Researcher: The target is the phosphocarrier protein HPr from Eubacteriales.

Target sequence: MQETFEFVVSNPMGLHANIADQLARTASLYQSDFTLNYDGRTVNLKSVMGVISLGVPQKARLSIVVSGDDAKAGIAALTKKIQELAL

Starting binder: SELEEYAAAHRLIREHSDDFREIFEELARQGDGEADADAIAAEIFEEVARIANRAYREGKSSEEAFRLFLRWLLERIYLSEPLARLLRRRLAR

Computed backbone of the complex, before any changes:
């Protein structure tokens, strides 16, 4: 089962280490694979190091693909976390 | 300010994206299963931000800023030998 979510980063700080950590911890609660896509590059969203290596600034357009049996629950939790962080 | 520092970090990472990806992949490999991996990532990101911001304010290029970051990283106690070799090779170019 595969779910996709796209959004534009509104946070003026971009996707920095603290936000990356919280997204990775949220994604890690689920068995599904989470892939973060930015500017033609992809990383494992469960890897904080991978996420910060993208250099994601404000106004960046991101795509997240969640694949697995719990993908629907995973994408819902991640979307809620993104809103809570004001990302 | 923190905003300026984080913008500088993102700029430096994007301008040296292949280098940063290689370094961070090696850090992730060495930190697999380590309890402090998240703290190390945060420390590195914050230092990239401080180094880049200072370097850019001083009129230095992204390459100069990146080399300052590599020298800082080489002094970290958690640095593995494969990563140290990678950094030294990059500094020699």
């Amino acid at each position: 089962m595969q779910e996709t979510f796209e959004f534009v980063v509104s946070n003026p700080m971009g996707l920095h280490a603290n936000i990356a950590d919280q997204l990775a911890r949220t994604a890690s609660l689920y068995q599904s694979d989470f892939t973060l896509n930015y500017d033609g590059r992809t990383v494992n969203l469960k890897s904080v190091m991978g996420v910060i290596s993208l250099g994601v600034p404000q106004k960046a357009r991101l795509s997240i693909v969640v694949s697995g049996d719990d993908a629907k629950a995973g994408i819902a939790a991640l979307t809620k976390k993104i809103q809570e962080l004001a990302l | 300010s923190e905003l300026e520092e984080y913008a500088a970090a993102h700029r430096l990472i994007r301008e040296h994206s292949d280098d940063f990806r290689e370094i961070f992949e090696e850090l992730a490999r060495q930190g697999d299963g380590e309890a402090d991996a998240d703290a190390i990532a945060a420390e590195i990101f914050e230092e990239v931000a401080r180094i880049a911001n200072r370097a850019y304010r001083e009129g230095k290029s992204s390459e100069e800023a990146f080399r300052l970051f590599l020298r800082w990283l080489l002094e970290r106690i958690y640095l593995s030998e494969p990563l140290a070799r990678l950094l030294r090779r990059r500094l020699a170019r």

All structures and outcomes here are computed, with designs judged at the predicted interface, and nothing is measured.

The first round changes the binder's D to L at position 18, F to I at 24 and A to L at 41. What happens?

Modeller: Originally, D18 forms a salt bridge with target R41, F24 rests against target M49, I52 and S53, and A41 meets target V48 and M49. The trio is predicted to be strongly deleterious. No reliable pose emerges, so the cause is unclear, and the starting design remains the parent sequence.

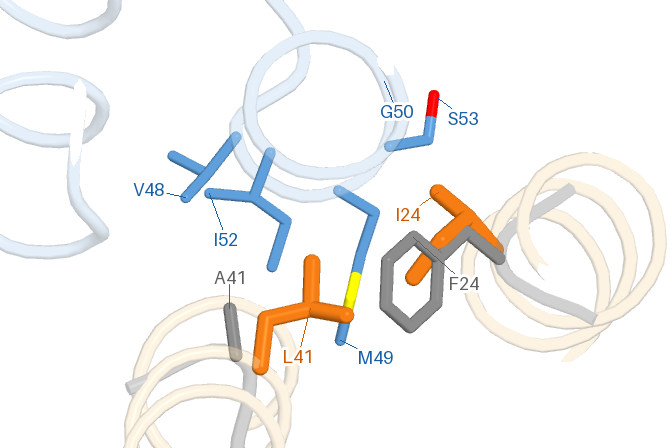
A to L at 41 and F to I at 24, overlaid on the parent's pose near target V48, M49 and I52, with old side chains gray, new ones orange and target residues blue. Only one of the repeated predictions is pictured each time, with dashes for its possible hydrogen bonds; the text goes by what most predictions agree on, which may be fewer bonds.

Researcher: What about S to R at position 17?

Modeller: This serine in the binder's second helix hydrogen-bonds to target R41. The modelled interface improves greatly, and the mutation is kept. R17 forms a salt bridge with target D39, hydrogen-bonds to its backbone and lies against target R41, while binder R14 gains contact with target Y38. Reaching the acidic loop residue probably outweighs having two positive charges close together.

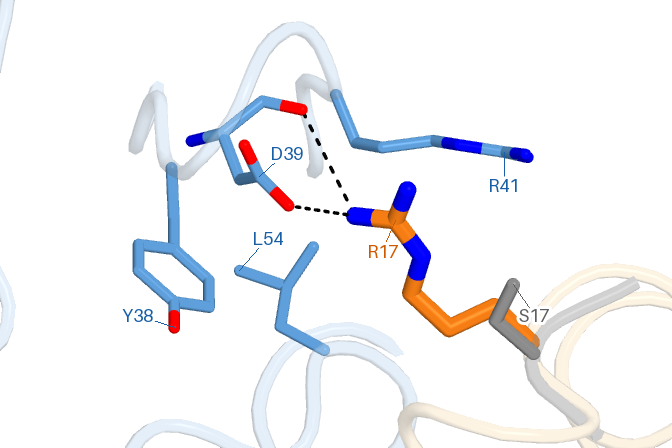
S to R at 17, with target Y38, D39 and R41.

Researcher: Next come L to F at position 3, R to N at 21 and F to Y at 24.

Modeller: L3 touches target P12 and M13. R21 hydrogen-bonds to the target's T42 backbone, near the like charge of R41, and F24 covers target M49, I52 and S53. The set is heavily disfavored by the calculation and dropped. F3 retains only P12, N21 hardly reaches the target, and Y24 keeps the same neighbors. Binder D38 also loses a salt bridge to target R25. No single mutation can be blamed.

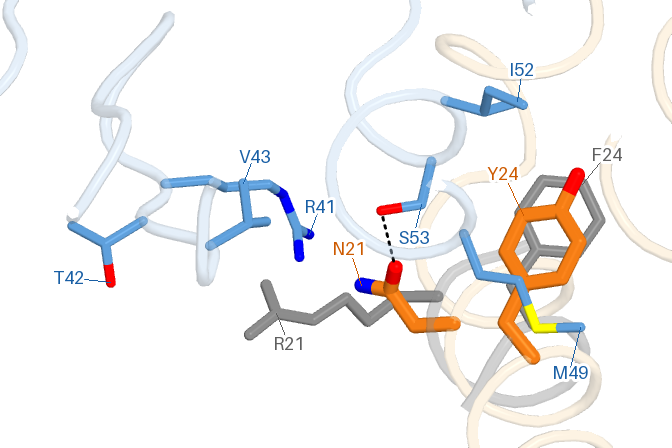
F to Y at 24 and R to N at 21, with target R41, T42, M49 and I52.

Researcher: And R to G at position 14 with I to V at 40?

Modeller: R14, in the first helix, lies along target Y38, G55 and P57 and hydrogen-bonds to the G55 backbone. I40 touches target M49. The pair is inferior by the score, so the parent sequence stays. V40 still reaches M49, but G14 makes no lasting contact. Losing the arginine is the likelier cause, and glycine may also loosen the helix.

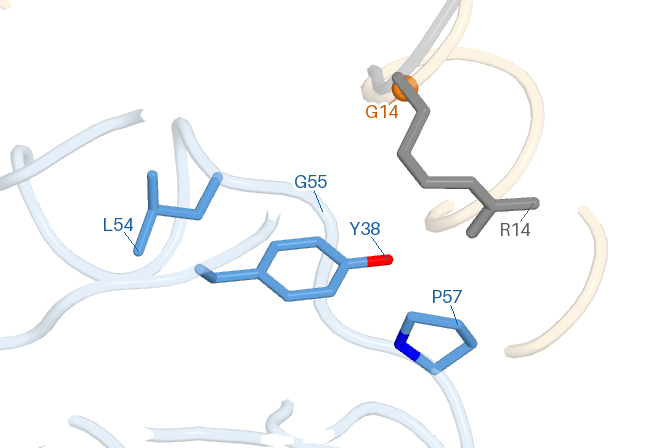
R to G at 14, with target Y38, G55 and P57.

Researcher: How do L to N at position 27 and F to L at 45 fare?

Modeller: L27 sits against target M49, and F45, in the third helix, against target H16, A17 and I52. The variant badly underperforms in silico and is discarded. Without a dependable pose, I can only suggest that a polar amide and a smaller side chain cover these largely nonpolar surfaces poorly.

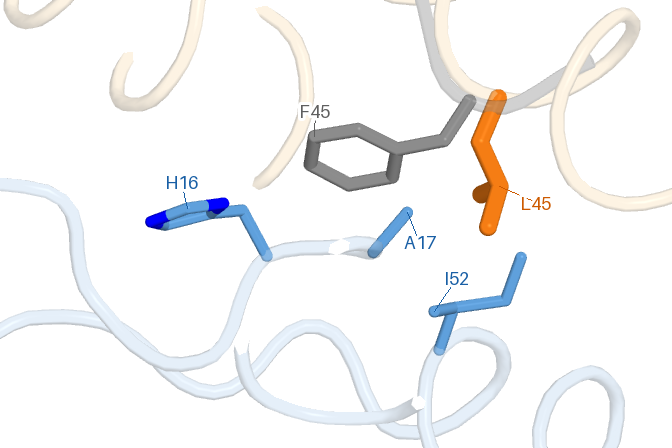
F to L at 45, overlaid on the parent's pose beside target H16, A17 and I52.

Researcher: What does D to Q at position 18 do alone?

Modeller: D18 makes the salt bridge to target R41. The mutation is predicted to be neutral and is not adopted. Q18 has no steady partner, binder R14 loses target Y38, and binder R17 gains a hydrogen bond to the target's L54 backbone. The bridge seems dispensable, perhaps because water competes for it or the new bond compensates.

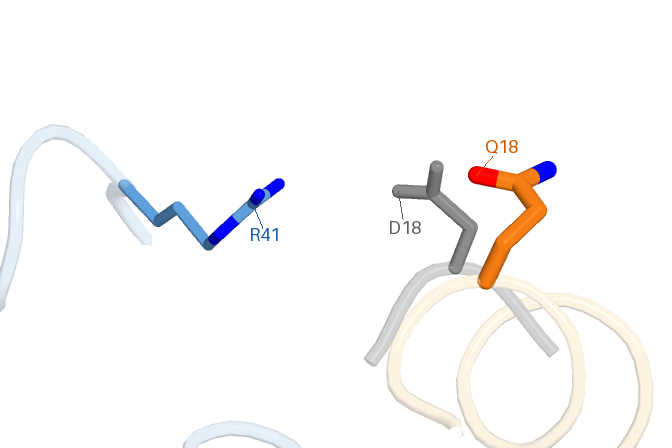
D to Q at 18, with target R41.

Researcher: And R to Q at position 14?

Modeller: Here R14 has its contacts with target Y38, G55 and P57, including the backbone hydrogen bond. The modelled interface deteriorates sharply, and arginine stays. Q14 preserves the bond to G55 but loses the packing, suggesting that arginine's long side chain matters. The contacts don't explain why this falls further than the glycine variant.

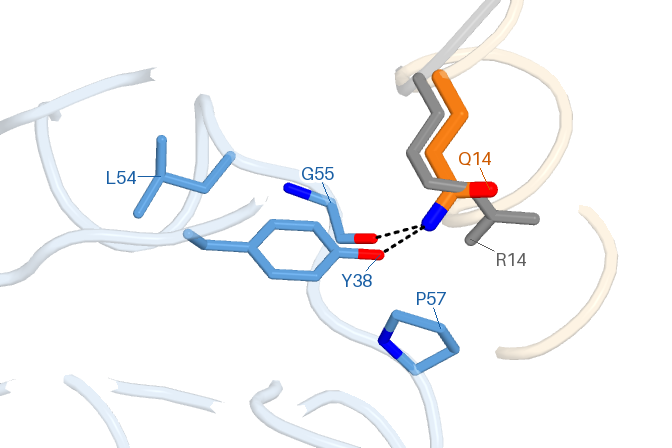
R to Q at 14, with target Y38, G55 and P57.

Researcher: Another round combines L to A at position 27, A to L at 42 and F to L at 45.

Modeller: L27 contacts target M49, A42 just grazes target A17, and F45 meets target H16, A17 and I52. The combination is far inferior by the score and is set aside. No credible pose is found. Both variants with L45 share that problem, but both also alter L27, so the effects cannot be separated.

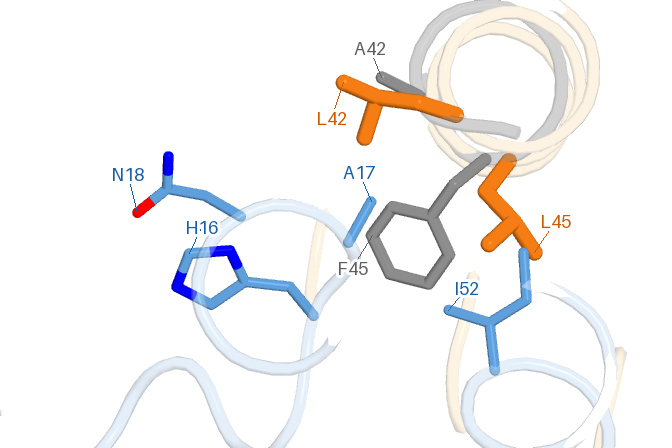
F to L at 45 and A to L at 42, overlaid on the parent's pose near target H16, A17 and I52.

Researcher: What about E to V at position 2 with Y to R at 6?

Modeller: Both first-helix residues touch target M13, and Y6 also meets target H16. The pair is strongly disfavored by the calculation and not retained. The binder's placement becomes uncertain. Possibly a flexible, charged arginine cannot replace an aromatic ring against methionine and histidine, though neither mutation is isolated.

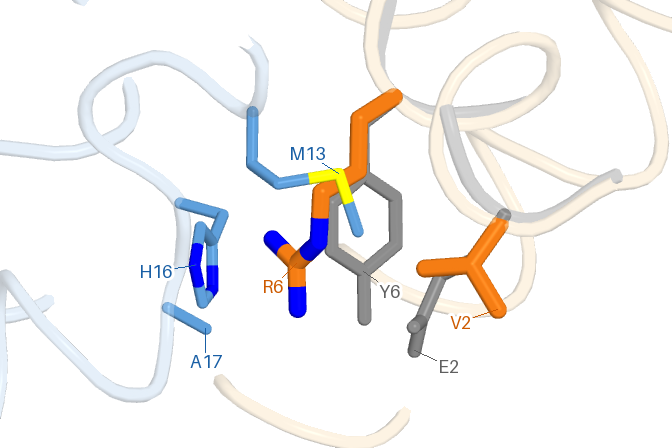
Y to R at 6 and E to V at 2, overlaid on the parent's pose near target M13 and H16.

Researcher: Then E to W at position 2 with R to Y at 17?

Modeller: E2 touches target M13, while R17 pairs with target D39 and leans on target R41. This is predicted to be highly deleterious, leaving the parent sequence unchanged. W2 still meets M13. Y17 lies against target R41, S53 and L54 but loses its links to D39, a plausible cost of removing the positive charge.

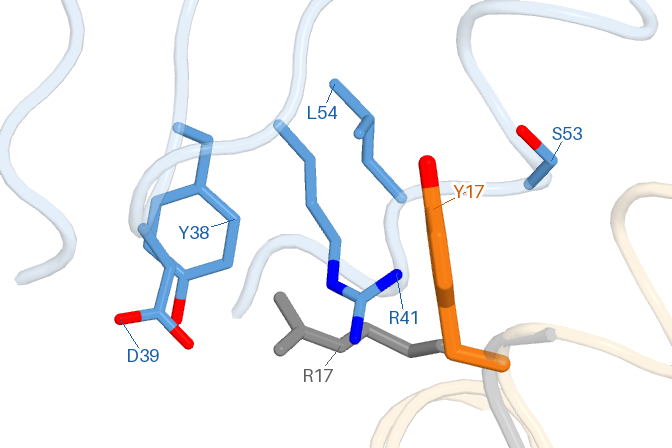
R to Y at 17, with target D39, R41, S53 and L54.

Researcher: What follows from F to Y at position 45?

Modeller: F45 nestles against target H16, A17 and I52. The modelled interface deteriorates severely, so phenylalanine stays. Y45 has the same neighbors, but binder H10 loses its contact with target P57 and its hydrogen bond to the M13 backbone, and binder D38 loses target R25. The added hydroxyl may fit poorly and shift the binder.

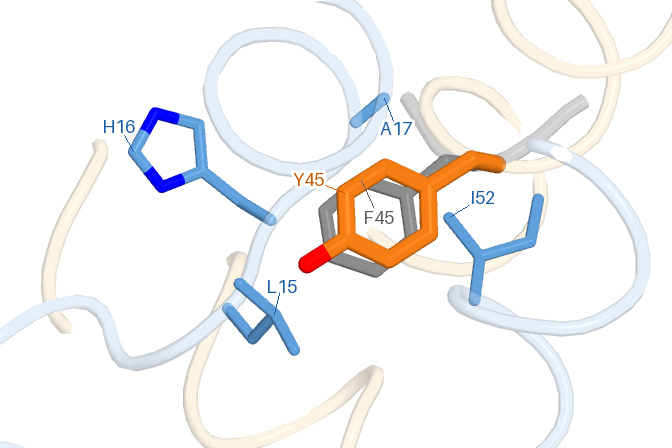
F to Y at 45, with target H16, A17 and I52.

Researcher: Next are H to N at position 10, F to L at 24 and F to L at 66.

Modeller: H10 hydrogen-bonds to the target backbone at M13 and V56, amid target G14, L15, G55 and P57. F24 covers target M49, I52 and S53, while F66 has no stable target contact. The variant outperforms the parent sequence in silico, and all three mutations carry forward. N10 keeps those hydrogen bonds and adds one to the L15 backbone, despite packing less widely. L24 keeps its partners, and L66 stays off the target. A compact amide may suit the loop backbones, but the gain belongs to the set.

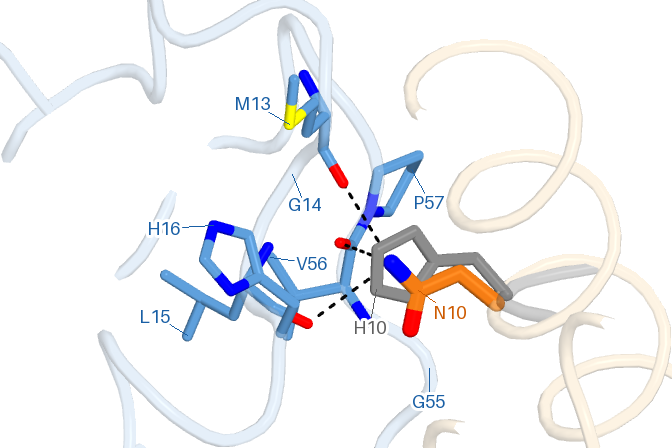
H to N at 10, with target M13, L15, G55 and V56.

Researcher: And L to E at position 3, R to E at 17 and L to A at 27?

Modeller: L3 touches target P12 and M13, R17 bridges to target D39 beside R41, and L27 meets target M49. The set is far inferior by the score and goes no further. E3 keeps its neighbors, and E17 forms a salt bridge with R41 instead of D39. A27 loses M49, and binder L24 loses target I52. The new charge pair apparently cannot offset the combined losses.

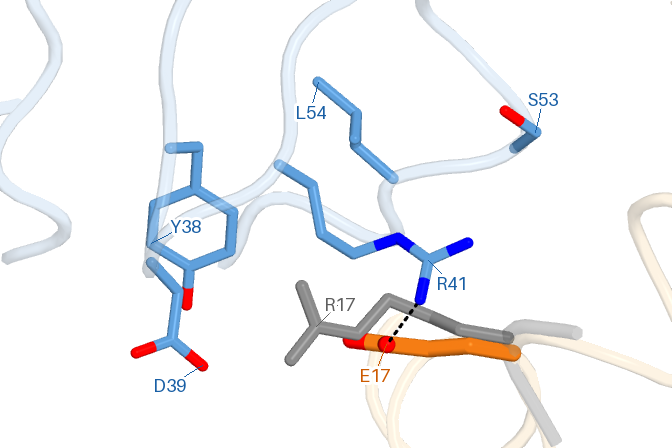
R to E at 17, with target D39 and R41.

Researcher: How about A to P at position 7 with R to A at 21?

Modeller: A7 has no persistent target contact, and R21 sits near the like charge of target R41. The pair is favored by the calculation and joins the parent sequence. P7 now touches target M13, although binder E2 and L3 lose it, and A21 only brushes target R41 and S53. New packing or reduced repulsion could be responsible. The earlier N21 variant also removes this charge, so removal is no guarantee.

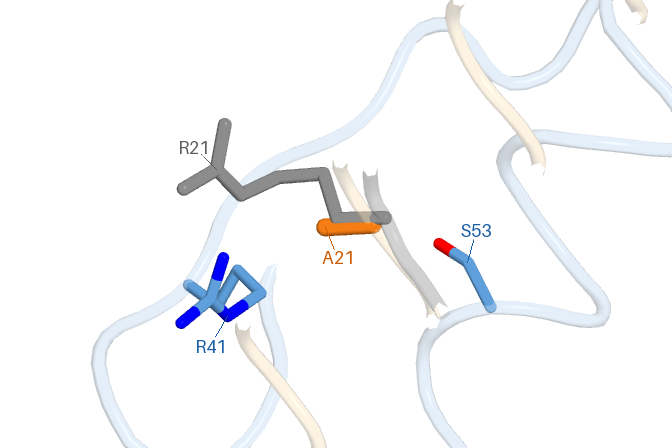
R to A at 21, with target R41 and S53.

Researcher: What about R to W at position 17?

Modeller: R17 holds target D39 through a salt bridge and a backbone hydrogen bond, and rests on target R41. Tryptophan is predicted to be strongly deleterious and is rejected. No trustworthy pose results. Like serine, tyrosine and glutamate, it lacks a positive charge for D39, and its bulk may add to the cost.

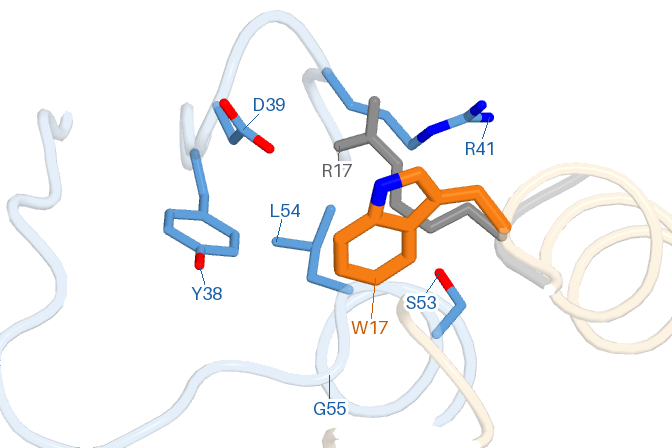
R to W at 17, overlaid on the parent's pose near target D39 and R41.

Researcher: And I to L at position 40?

Modeller: I40 rests on target M49. The result is essentially level by the score, so isoleucine stays. L40 also meets M49, while binder N10 loses its hydrogen bond to the target's M13 backbone. Either nonpolar shape seems adequate here.

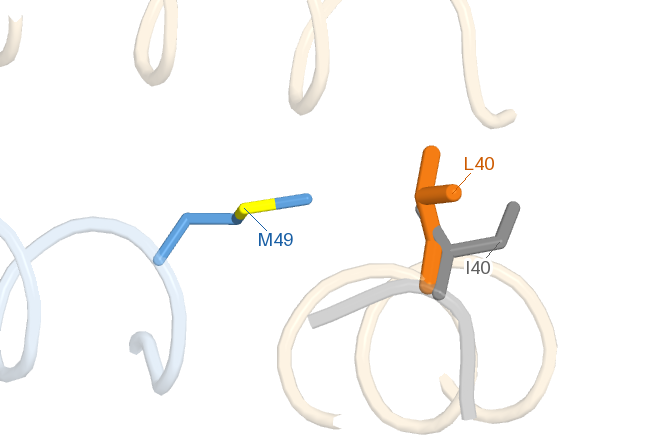
I to L at 40, with target M49.

Researcher: Which design is best overall, and what does this target want?

Modeller: The best carries P7, N10, R17, A21, L24 and L66. It is far superior to the start by the score, with a confidently predicted interface.

Final binder: SELEEYPAANRLIREHRDDFAEILEELARQGDGEADADAIAAEIFEEVARIANRAYREGKSSEEALRLFLRWLLERIYLSEPLARLLRRRLAR

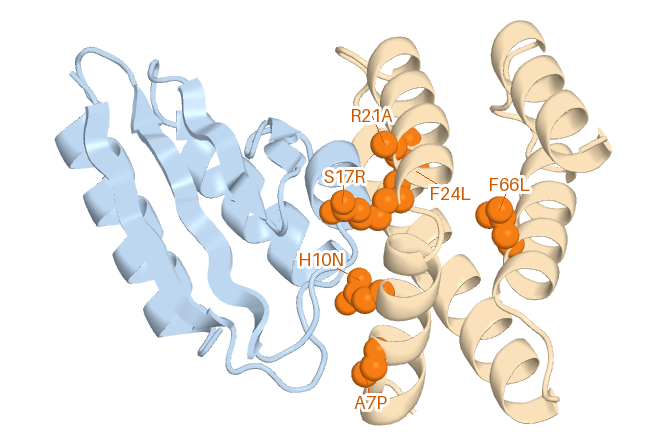
The final complex, with the target pale blue, the binder pale orange and side chains differing from the start as orange spheres.

The predictions favor arginine at binder position 17 to reach target D39, arginine at 14 along target Y38, G55 and P57, and phenylalanine at 45 against target H16, A17 and I52. Single mutations support each of these.

With less certainty, they favor asparagine at binder position 10 for the target's loop backbones, Y6 and P7 against target M13, alanine at 21 near target R41, and nonpolar L24, L27, I40 and A41 around target M49. Position 18 tolerates glutamine, and 40 tolerates leucine.

They argue against aromatic or acidic residues at 17, shortening the side chain at 14 and adding a hydroxyl at 45. Shrinking L27 or making it polar also looks risky, though that evidence comes only from combined mutations.